Scientist: The site on HPr, a phosphocarrier protein from Chlamydiia, mixes exposed carboxylates with hydrophobic helix surface. How does an antibody Fv satisfy both?

The target: MSIQSPMERCKAKGIFVVRNERGLHTRPSTEIVKCAAAFKSDVRLTYQKTEVNAKSLLGILMLAATRGSRISVTATGDDAQQAVETLLDLARNKFNINY

The starting Fv: VH: EVQLQQSGAELVKPGASVKLSCKASGYTFTSAYMHWVKQRPGRGLEWIGRIFPLLGITKYNEKFKSKATLTVDKPSSTAYMQLSSLTSEDSAVYYCARDTIYGGARIDYWGQGTTLTVSS VL: QAVVTQESALTTSPGETVTLTCRSSTGAVTTSNQANWVQEKPDHLFTGLIGGTSNRVPGVPARFSGSLIGNKAALTITGAQTEDEAIYFCALDLNYHWVFGGGTKLTVL

Predicted complex (target, then binder):
Amino acid sequence: MSIQSPMERCKAKGIFVVRNERGLHTRPSTEIVKCAAAFKSDVRLTYQKTEVNAKSLLGILMLAATRGSRISVTATGDDAQQAVETLLDLARNKFNINY
Amino acid sequence: EVQLQQSGAELVKPGASVKLSCKASGYTFTSAYMHWVKQRPGRGLEWIGRIFPLLGITKYNEKFKSKATLTVDKPSSTAYMQLSSLTSEDSAVYYCARDTIYGGARIDYWGQGTTLTVSS
Amino acid sequence: QAVVTQESALTTSPGETVTLTCRSSTGAVTTSNQANWVQEKPDHLFTGLIGGTSNRVPGVPARFSGSLIGNKAALTITGAQTEDEAIYFCALDLNYHWVFGGGTKLTVL
């Protein structure tokens, strides 16, 4: 009988487009951190071959993503699918920020 | 112990709106989804939608997108569902249910239900 | 529109093993569908039993187990008891939208 590990190696991927007029400035970036931090998965954002930790505000700001930027989201862990799905839903709503 | 305490029965007229509540206790409210489910006699259960309280992020069954609005009040650990433009088809028992998001049972604990009667 | 189908009614006896099934119109049920089983007793008393296919909710008796059998999710009650007479609903996460089955009325004679 094997001891079954948690599904910590689940992977999920998604893409969102930055719709905020001022790009991923401090406020939408903070919302990304709050959302990503709610999940146990390792969550990464990739833009123009730069990969950052979605749980790091400084990391996200360093992407310098502007309106229209396409951001890849990847997650690894038991809740990876939910992490990506929820983050994409947040992005579709402009991270709850009208500008 | 996880508890979901729903608001009391409602009797309302067609065309009105109603706001049902679900107060959560025994866990961190912002760490789980909250689902809403409709039950009519002979019609089984229908999933209305869910909300992630941390950021108010919602997902709806398309059938209910124009009928239901899900919100939360984080300080009171309370989820709300507003139902608009009520008709007799909205008469049902409505439940909130917690979803652990990952691992475990996912949808695990249910509220006691709120009976809504829409009558002229 | 996805449909989740369950047996409408099943009858068993105390001490016997009974299996309820849950089928999706969209294809085979897999672990990604997070099959969920809930028990309804009189006066709209809902008790979650199983979710994530096979994970029991804390406090649920061990006689309840969940699995995948062929293309369906299954709830097995091993050694049914008279208090297990109830309606059992399954729900499936179909691409982040939950769909409930019509419910199975289990009678224990």

Colleague: Nothing here was made or assayed; structures and outcomes alike are computed. Numbering runs sequentially along each chain, with H: for heavy, L: for light and no prefix for the target. Initially, H:Arg50 and H:Lys59 pair with Glu85 and Asp89, while H:Phe52, H:Leu55 and H:Ile57 cover the neighboring helix surface.

Scientist: What would you expect from H:isoleucine 101 to valine, in CDR-H3?

Colleague: Roughly unchanged binding. The shorter branch rests on Asp79 instead of Gln82, and the pose shifts. L:Ser32 gains a backbone hydrogen bond to Gln81, but CDR-H2 loses packing on Lys34, Glu85 and Thr86, perhaps an even trade. Isoleucine stays.

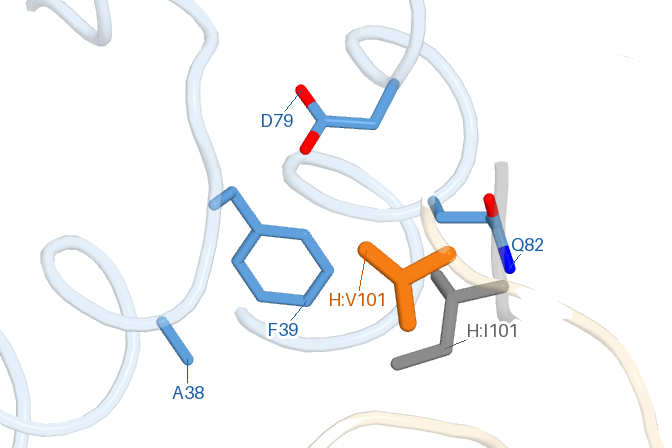
H:Isoleucine 101 to valine near Asp79 and Gln82, with the old side chain gray, the new one orange and target residues blue. Here and below, any dashes link polar atoms that lie close in one sampled model; the text counts only contacts that most of the models share.

Scientist: Sort H:phenylalanine 52 to tryptophan, in CDR-H2: stronger, weaker or no change?

Colleague: Weaker, by prediction. The larger ring keeps Ala38, Phe39 and Thr86 and reaches Cys35, but H:Ile57 comes off Thr86. Its bulk may displace that neighbor.

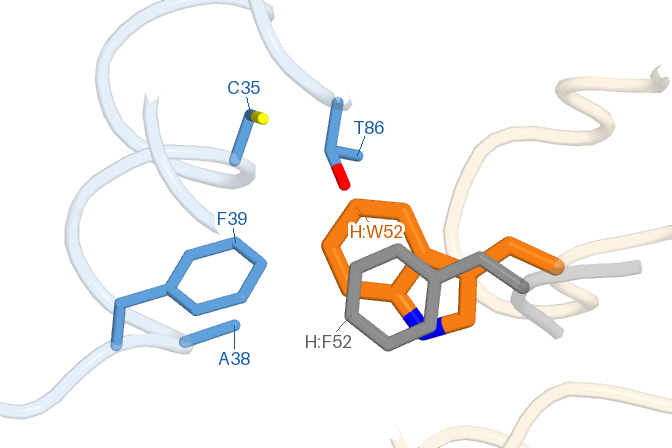
H:Phenylalanine 52 to tryptophan beside Cys35, Ala38, Phe39 and Thr86.

Scientist: Does L:aspartate 93 to asparagine, in CDR-L3, strengthen or weaken the complex?

Colleague: It is predicted to strengthen it, giving the best design so far. Aspartate had no stable contact; asparagine grazes Gln81 and Glu85. Removing a negative charge near Glu85 plausibly relieves repulsion. L:Ser32 also bonds to Gln81 through its backbone, and H:Ile101 replaces H:Tyr102 against Asp79.

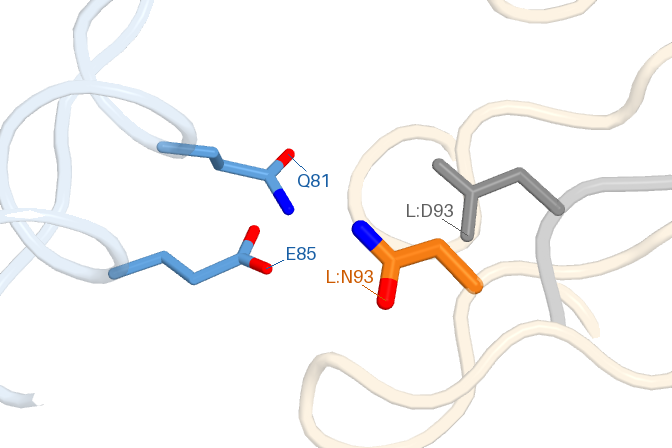
L:Aspartate 93 to asparagine near Gln81 and Glu85.

Scientist: True or false: H:isoleucine 57 to valine makes a weaker binder.

Colleague: False; predicted binding barely shifts. Valine loses Thr86 but still covers Asp89 and Leu90, which apparently suffices. The step is not carried forward.

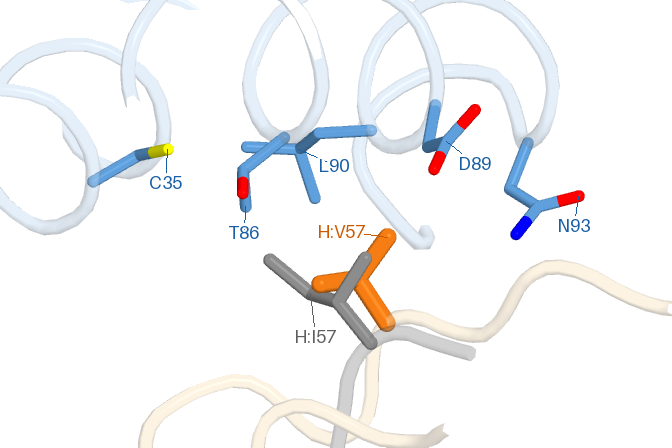
H:Isoleucine 57 to valine beside Thr86, Asp89 and Leu90.

Scientist: True or false: with H:tyrosine 33 to asparagine, H:phenylalanine 52 to serine and L:tyrosine 96 to tryptophan, it no longer matches the best design so far.

Colleague: True, predicted binding is far weaker, with no reliable placement on the target. The original rings met Gln82, the patch around Phe39, and Glu85, respectively. Shrinking two probably removes much packing, but no single substitution can be blamed.

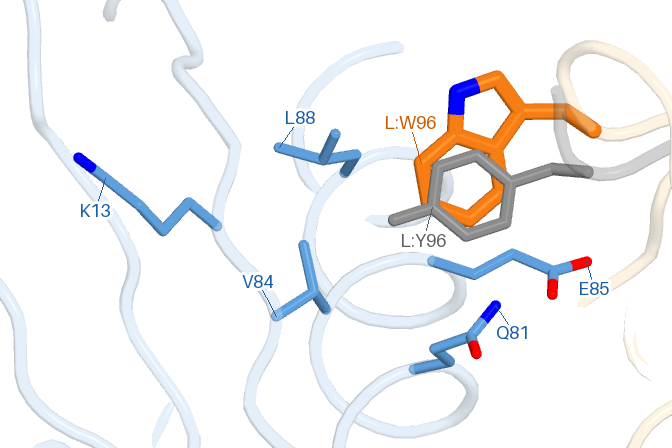
L:Tyrosine 96 to tryptophan near Gln81, Val84 and Glu85, with the variant laid onto the earlier pose.

Scientist: Is H:tyrosine 33 to arginine, in CDR-H1, neutral?

Colleague: No, it is predicted to be severely detrimental. Arginine still packs on Gln82 and hydrogen-bonds to Thr86, and it adds a salt bridge to Glu85, while H:Ala105 settles against Gln82. But tyrosine's hydrogen bond to the Gln82 backbone disappears. That bond and the rigid ring seem worth more than another charge pair.

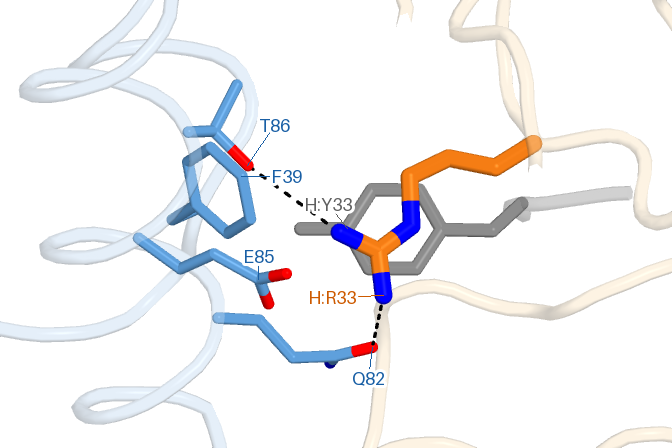
H:Tyrosine 33 to arginine among Phe39, Gln82, Glu85 and Thr86.

Scientist: What would you expect from L:tyrosine 96 to proline?

Colleague: Weaker binding, likely. Tyrosine lay against Glu85, whereas proline makes no lasting contact. L:Asn93 gains a hydrogen bond to Glu85, apparently too little to replace the ring.

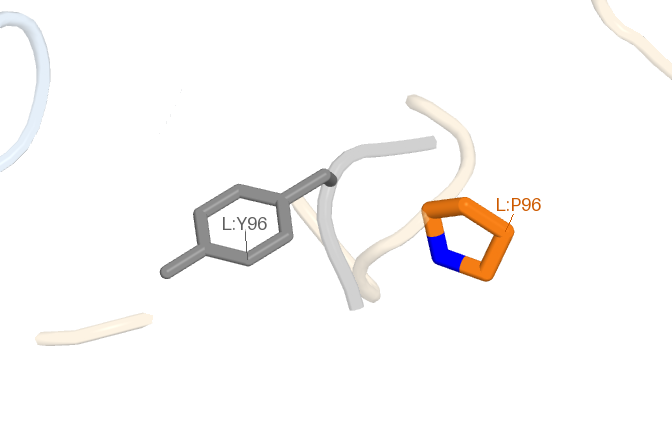
L:Tyrosine 96 to proline, with the old binder laid onto the new pose and no target residue close enough to draw.

Scientist: Which bin takes H:tyrosine 33 to serine, H:phenylalanine 52 to methionine and H:threonine 58 to asparagine?

Colleague: Much weaker in the prediction, which finds no dependable binding geometry. Threonine only brushed Asp89, so I suspect the lost rings: serine lacks tyrosine's reach, and methionine lacks phenylalanine's flat face.

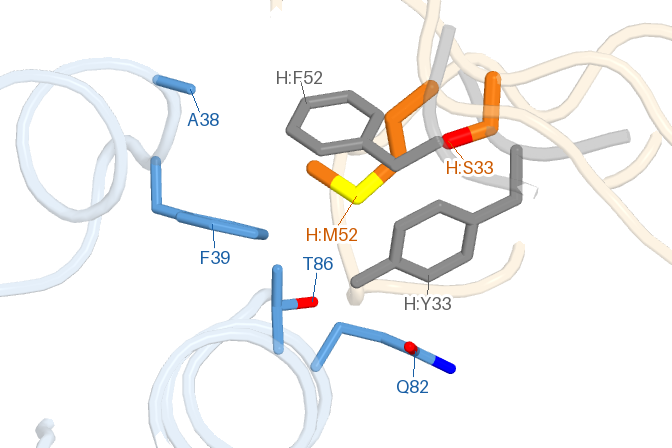
H:Phenylalanine 52 to methionine and H:tyrosine 33 to serine near Ala38, Phe39, Gln82 and Thr86.

Scientist: Do H:arginine 50 to leucine, H:phenylalanine 52 to glutamate and H:isoleucine 101 to leucine strengthen or weaken the complex?

Colleague: They greatly weaken the modelled complex, leaving its arrangement uncertain. Leucine cannot make arginine's salt bridges to Glu85 and Asp89, and glutamate brings charge to a largely hydrophobic patch. Either could be costly, as could reshaping the branch against Phe39, Asp79 and Gln82.

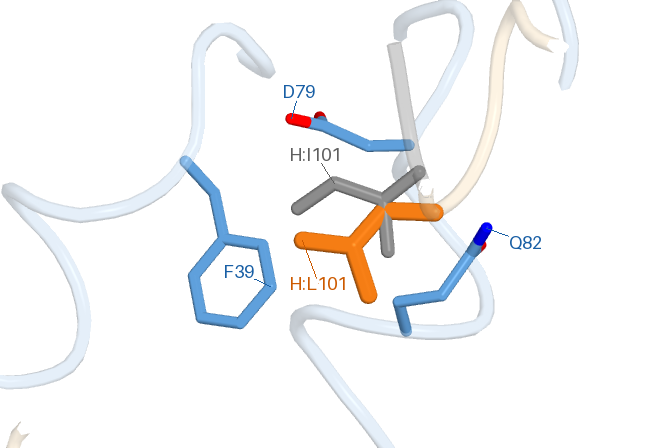
H:Isoleucine 101 to leucine near Phe39, Asp79 and Gln82, with the variant laid onto the earlier pose.

Scientist: True or false: H:tyrosine 102 to glutamate makes a weaker binder.

Colleague: False, it is predicted to bind more strongly and becomes the best design so far. Tyrosine packed against Lys40; glutamate forms a salt bridge with it, which plausibly suits that positive side chain better.

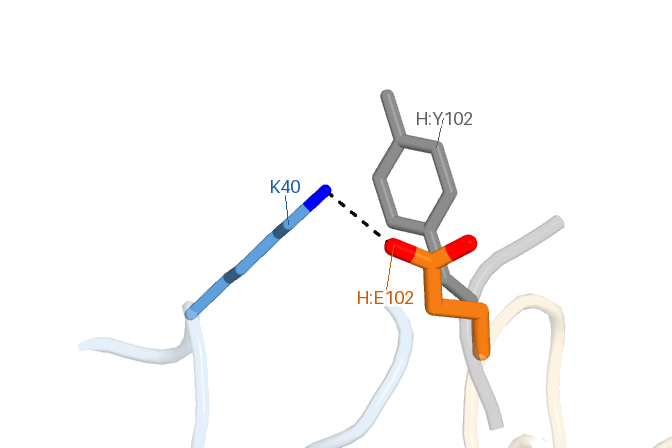
H:Tyrosine 102 to glutamate beside Lys40.

Scientist: True or false: H:tyrosine 33 to alanine, H:phenylalanine 52 to glutamate and H:leucine 54 to arginine leave it binding less well.

Colleague: True, far less well by prediction, and no trustworthy pose emerges. Leucine only skimmed Lys34 and Ala38. Arginine might repel that lysine, though losing both rings and tyrosine's hydrogen bonds seems the likelier cause.

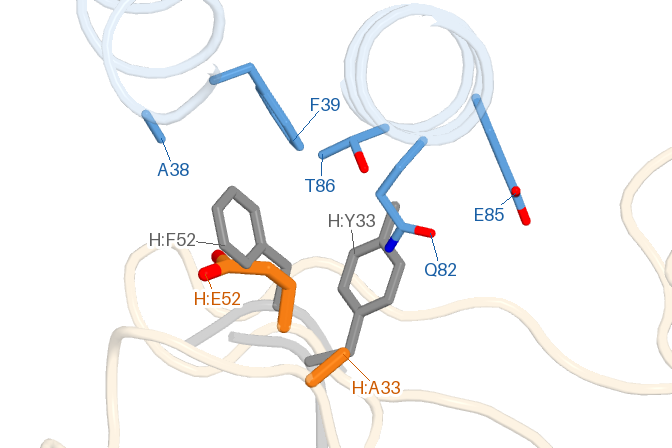
H:Phenylalanine 52 to glutamate and H:tyrosine 33 to alanine near Ala38, Phe39, Gln82 and Thr86.

Scientist: Are H:leucine 54 to tryptophan, H:glycine 104 to alanine and H:alanine 105 to isoleucine neutral together?

Colleague: Yes, about neutral as computed, so they are not kept. Tryptophan turns a glancing contact into a hydrogen bond to the Lys34 backbone. H:Ala104 still grazes Asp78, but it and H:Ile105 lose their light touch on Gln82, where H:Arg106 now packs. These look like peripheral exchanges.

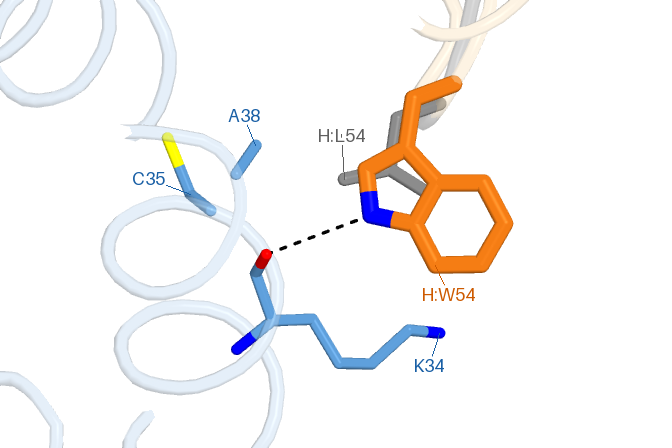
H:Leucine 54 to tryptophan beside Lys34, Cys35 and Ala38.

Scientist: What would you expect from H:isoleucine 57 to valine, H:aspartate 99 to serine and H:isoleucine 101 to proline?

Colleague: Stronger binding, probably, and all three enter the best design so far. Valine keeps Asp89 and Leu90, and neither residue at H:99 holds a contact. Proline retains packing on Phe39 and Gln82 but loses a backbone hydrogen bond to Gln82. H:Tyr33 gains Phe39, and the H:Gly103 backbone bonds to Asp78. Proline may stiffen the loop, and serine removes negative charge facing an acidic site, but their shares cannot be separated.

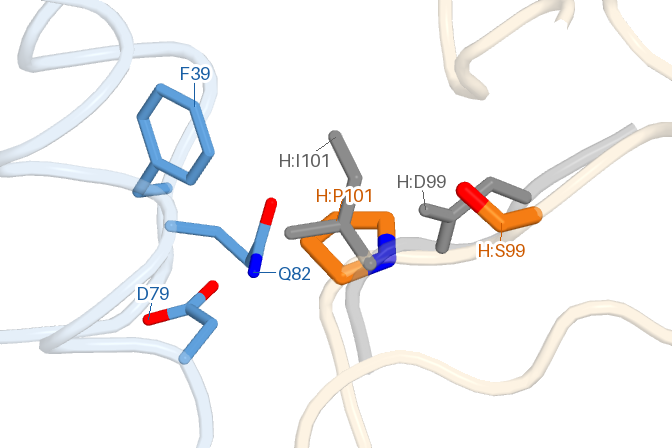
H:Isoleucine 101 to proline and H:aspartate 99 to serine near Phe39, Asp79 and Gln82.

Scientist: Sort H:phenylalanine 52 to tyrosine, H:glutamate 102 to valine and L:serine 32 to arginine.

Colleague: A weaker predicted binder. Tyrosine covers the same patch as phenylalanine, and arginine preserves the backbone bond to Gln81. Valine loses glutamate's faint contact with Asp78 and Asp79. Such small differences hardly explain the decline.

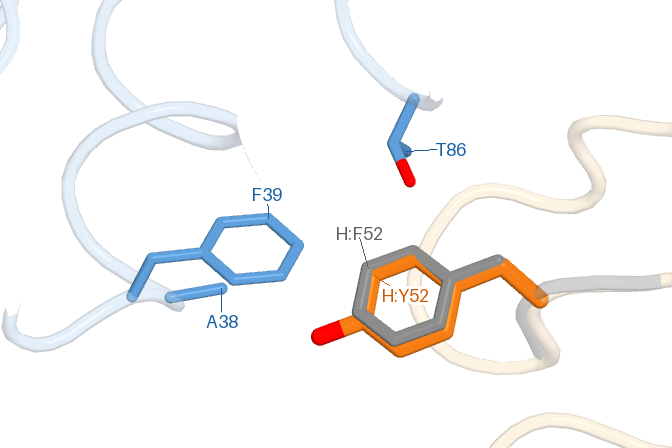
H:Phenylalanine 52 to tyrosine beside Ala38, Phe39 and Thr86.

Scientist: Does H:glutamate 102 to valine alone strengthen or weaken the complex?

Colleague: It weakens it in the model, so it could account for the previous step. Glutamate shows no steady salt bridge in this design, and valine holds no contact at all. Longer-range attraction to Lys40 may matter, but the contacts leave this unresolved.

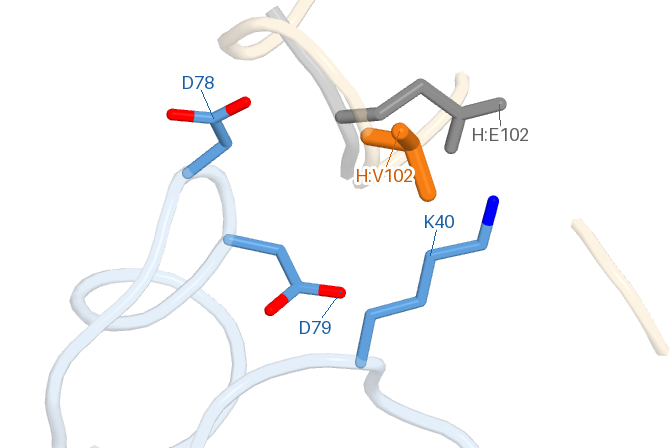
H:Glutamate 102 to valine near Lys40, Asp78 and Asp79.

Scientist: True or false: H:glycine 103 to tyrosine makes a weaker binder.

Colleague: False; computed binding hardly moves. Both residues bond to Asp78 through their backbone, and the ring adds no packing, so the side chain seems to matter little. Glycine stays.

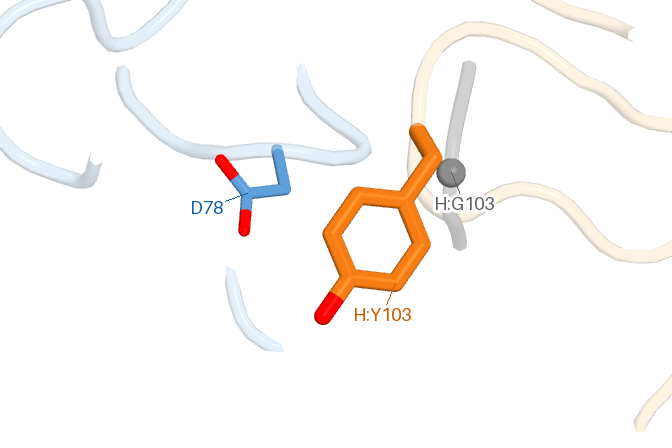
H:Glycine 103 to tyrosine beside Asp78.

Scientist: True or false: H:glycine 56 to alanine, H:valine 57 to isoleucine and L:histidine 97 to asparagine leave it binding less well.

Colleague: False; it is predicted to bind about as well. Isoleucine regains Thr86, while H:Lys59 loses its salt bridge to Asp89, possibly offsetting that. The other two positions stay out of steady contact. None is kept.

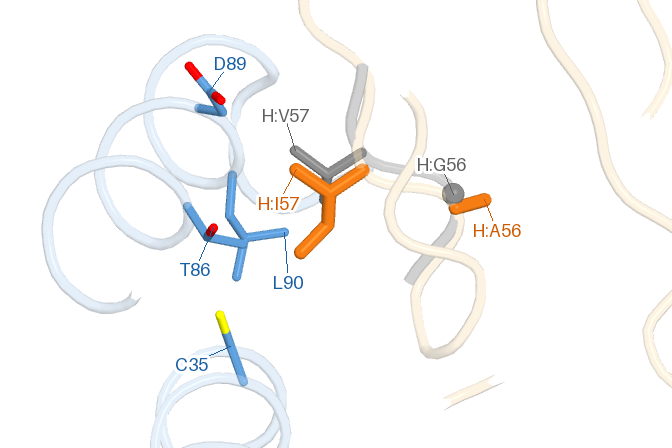
H:Valine 57 to isoleucine and H:glycine 56 to alanine near Thr86, Asp89 and Leu90.

Scientist: Which design is best overall?

Colleague: The one with L:Asn93, H:Val57, H:Ser99, H:Pro101 and H:Glu102. It is predicted to bind far better than the start, with a confidently modelled interface.

Its sequence: VH: EVQLQQSGAELVKPGASVKLSCKASGYTFTSAYMHWVKQRPGRGLEWIGRIFPLLGVTKYNEKFKSKATLTVDKPSSTAYMQLSSLTSEDSAVYYCARSTPEGGARIDYWGQGTTLTVSS VL: QAVVTQESALTTSPGETVTLTCRSSTGAVTTSNQANWVQEKPDHLFTGLIGGTSNRVPGVPARFSGSLIGNKAALTITGAQTEDEAIYFCALNLNYHWVFGGGTKLTVL

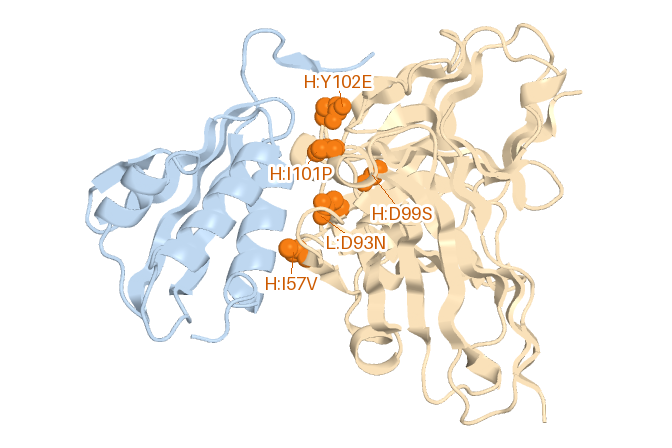
The whole final complex, with the target pale blue, the binder pale orange and side chains that differ from the start as orange spheres.

Scientist: What does this target want from a binder?

Colleague: The predictions favor an aromatic core: H:Tyr33 hydrogen-bonding to Gln82 and Thr86, H:Phe52 on Ala38 and Phe39, and L:Tyr96 against Glu85. Around it, they favor aliphatic side chains, with H:Leu55 on Lys34 and Cys35, valine or isoleucine at H:57 on Leu90, and H:Pro101 on Phe39 and Gln82. Glu85 and Asp89 take the positive H:Arg50 and H:Lys59, with a neutral amide at L:93, while glutamate suits H:102, near Lys40. They argue against an acid at L:93, valine at H:102, tryptophan at H:52, and giving up the core rings, even for an extra salt bridge.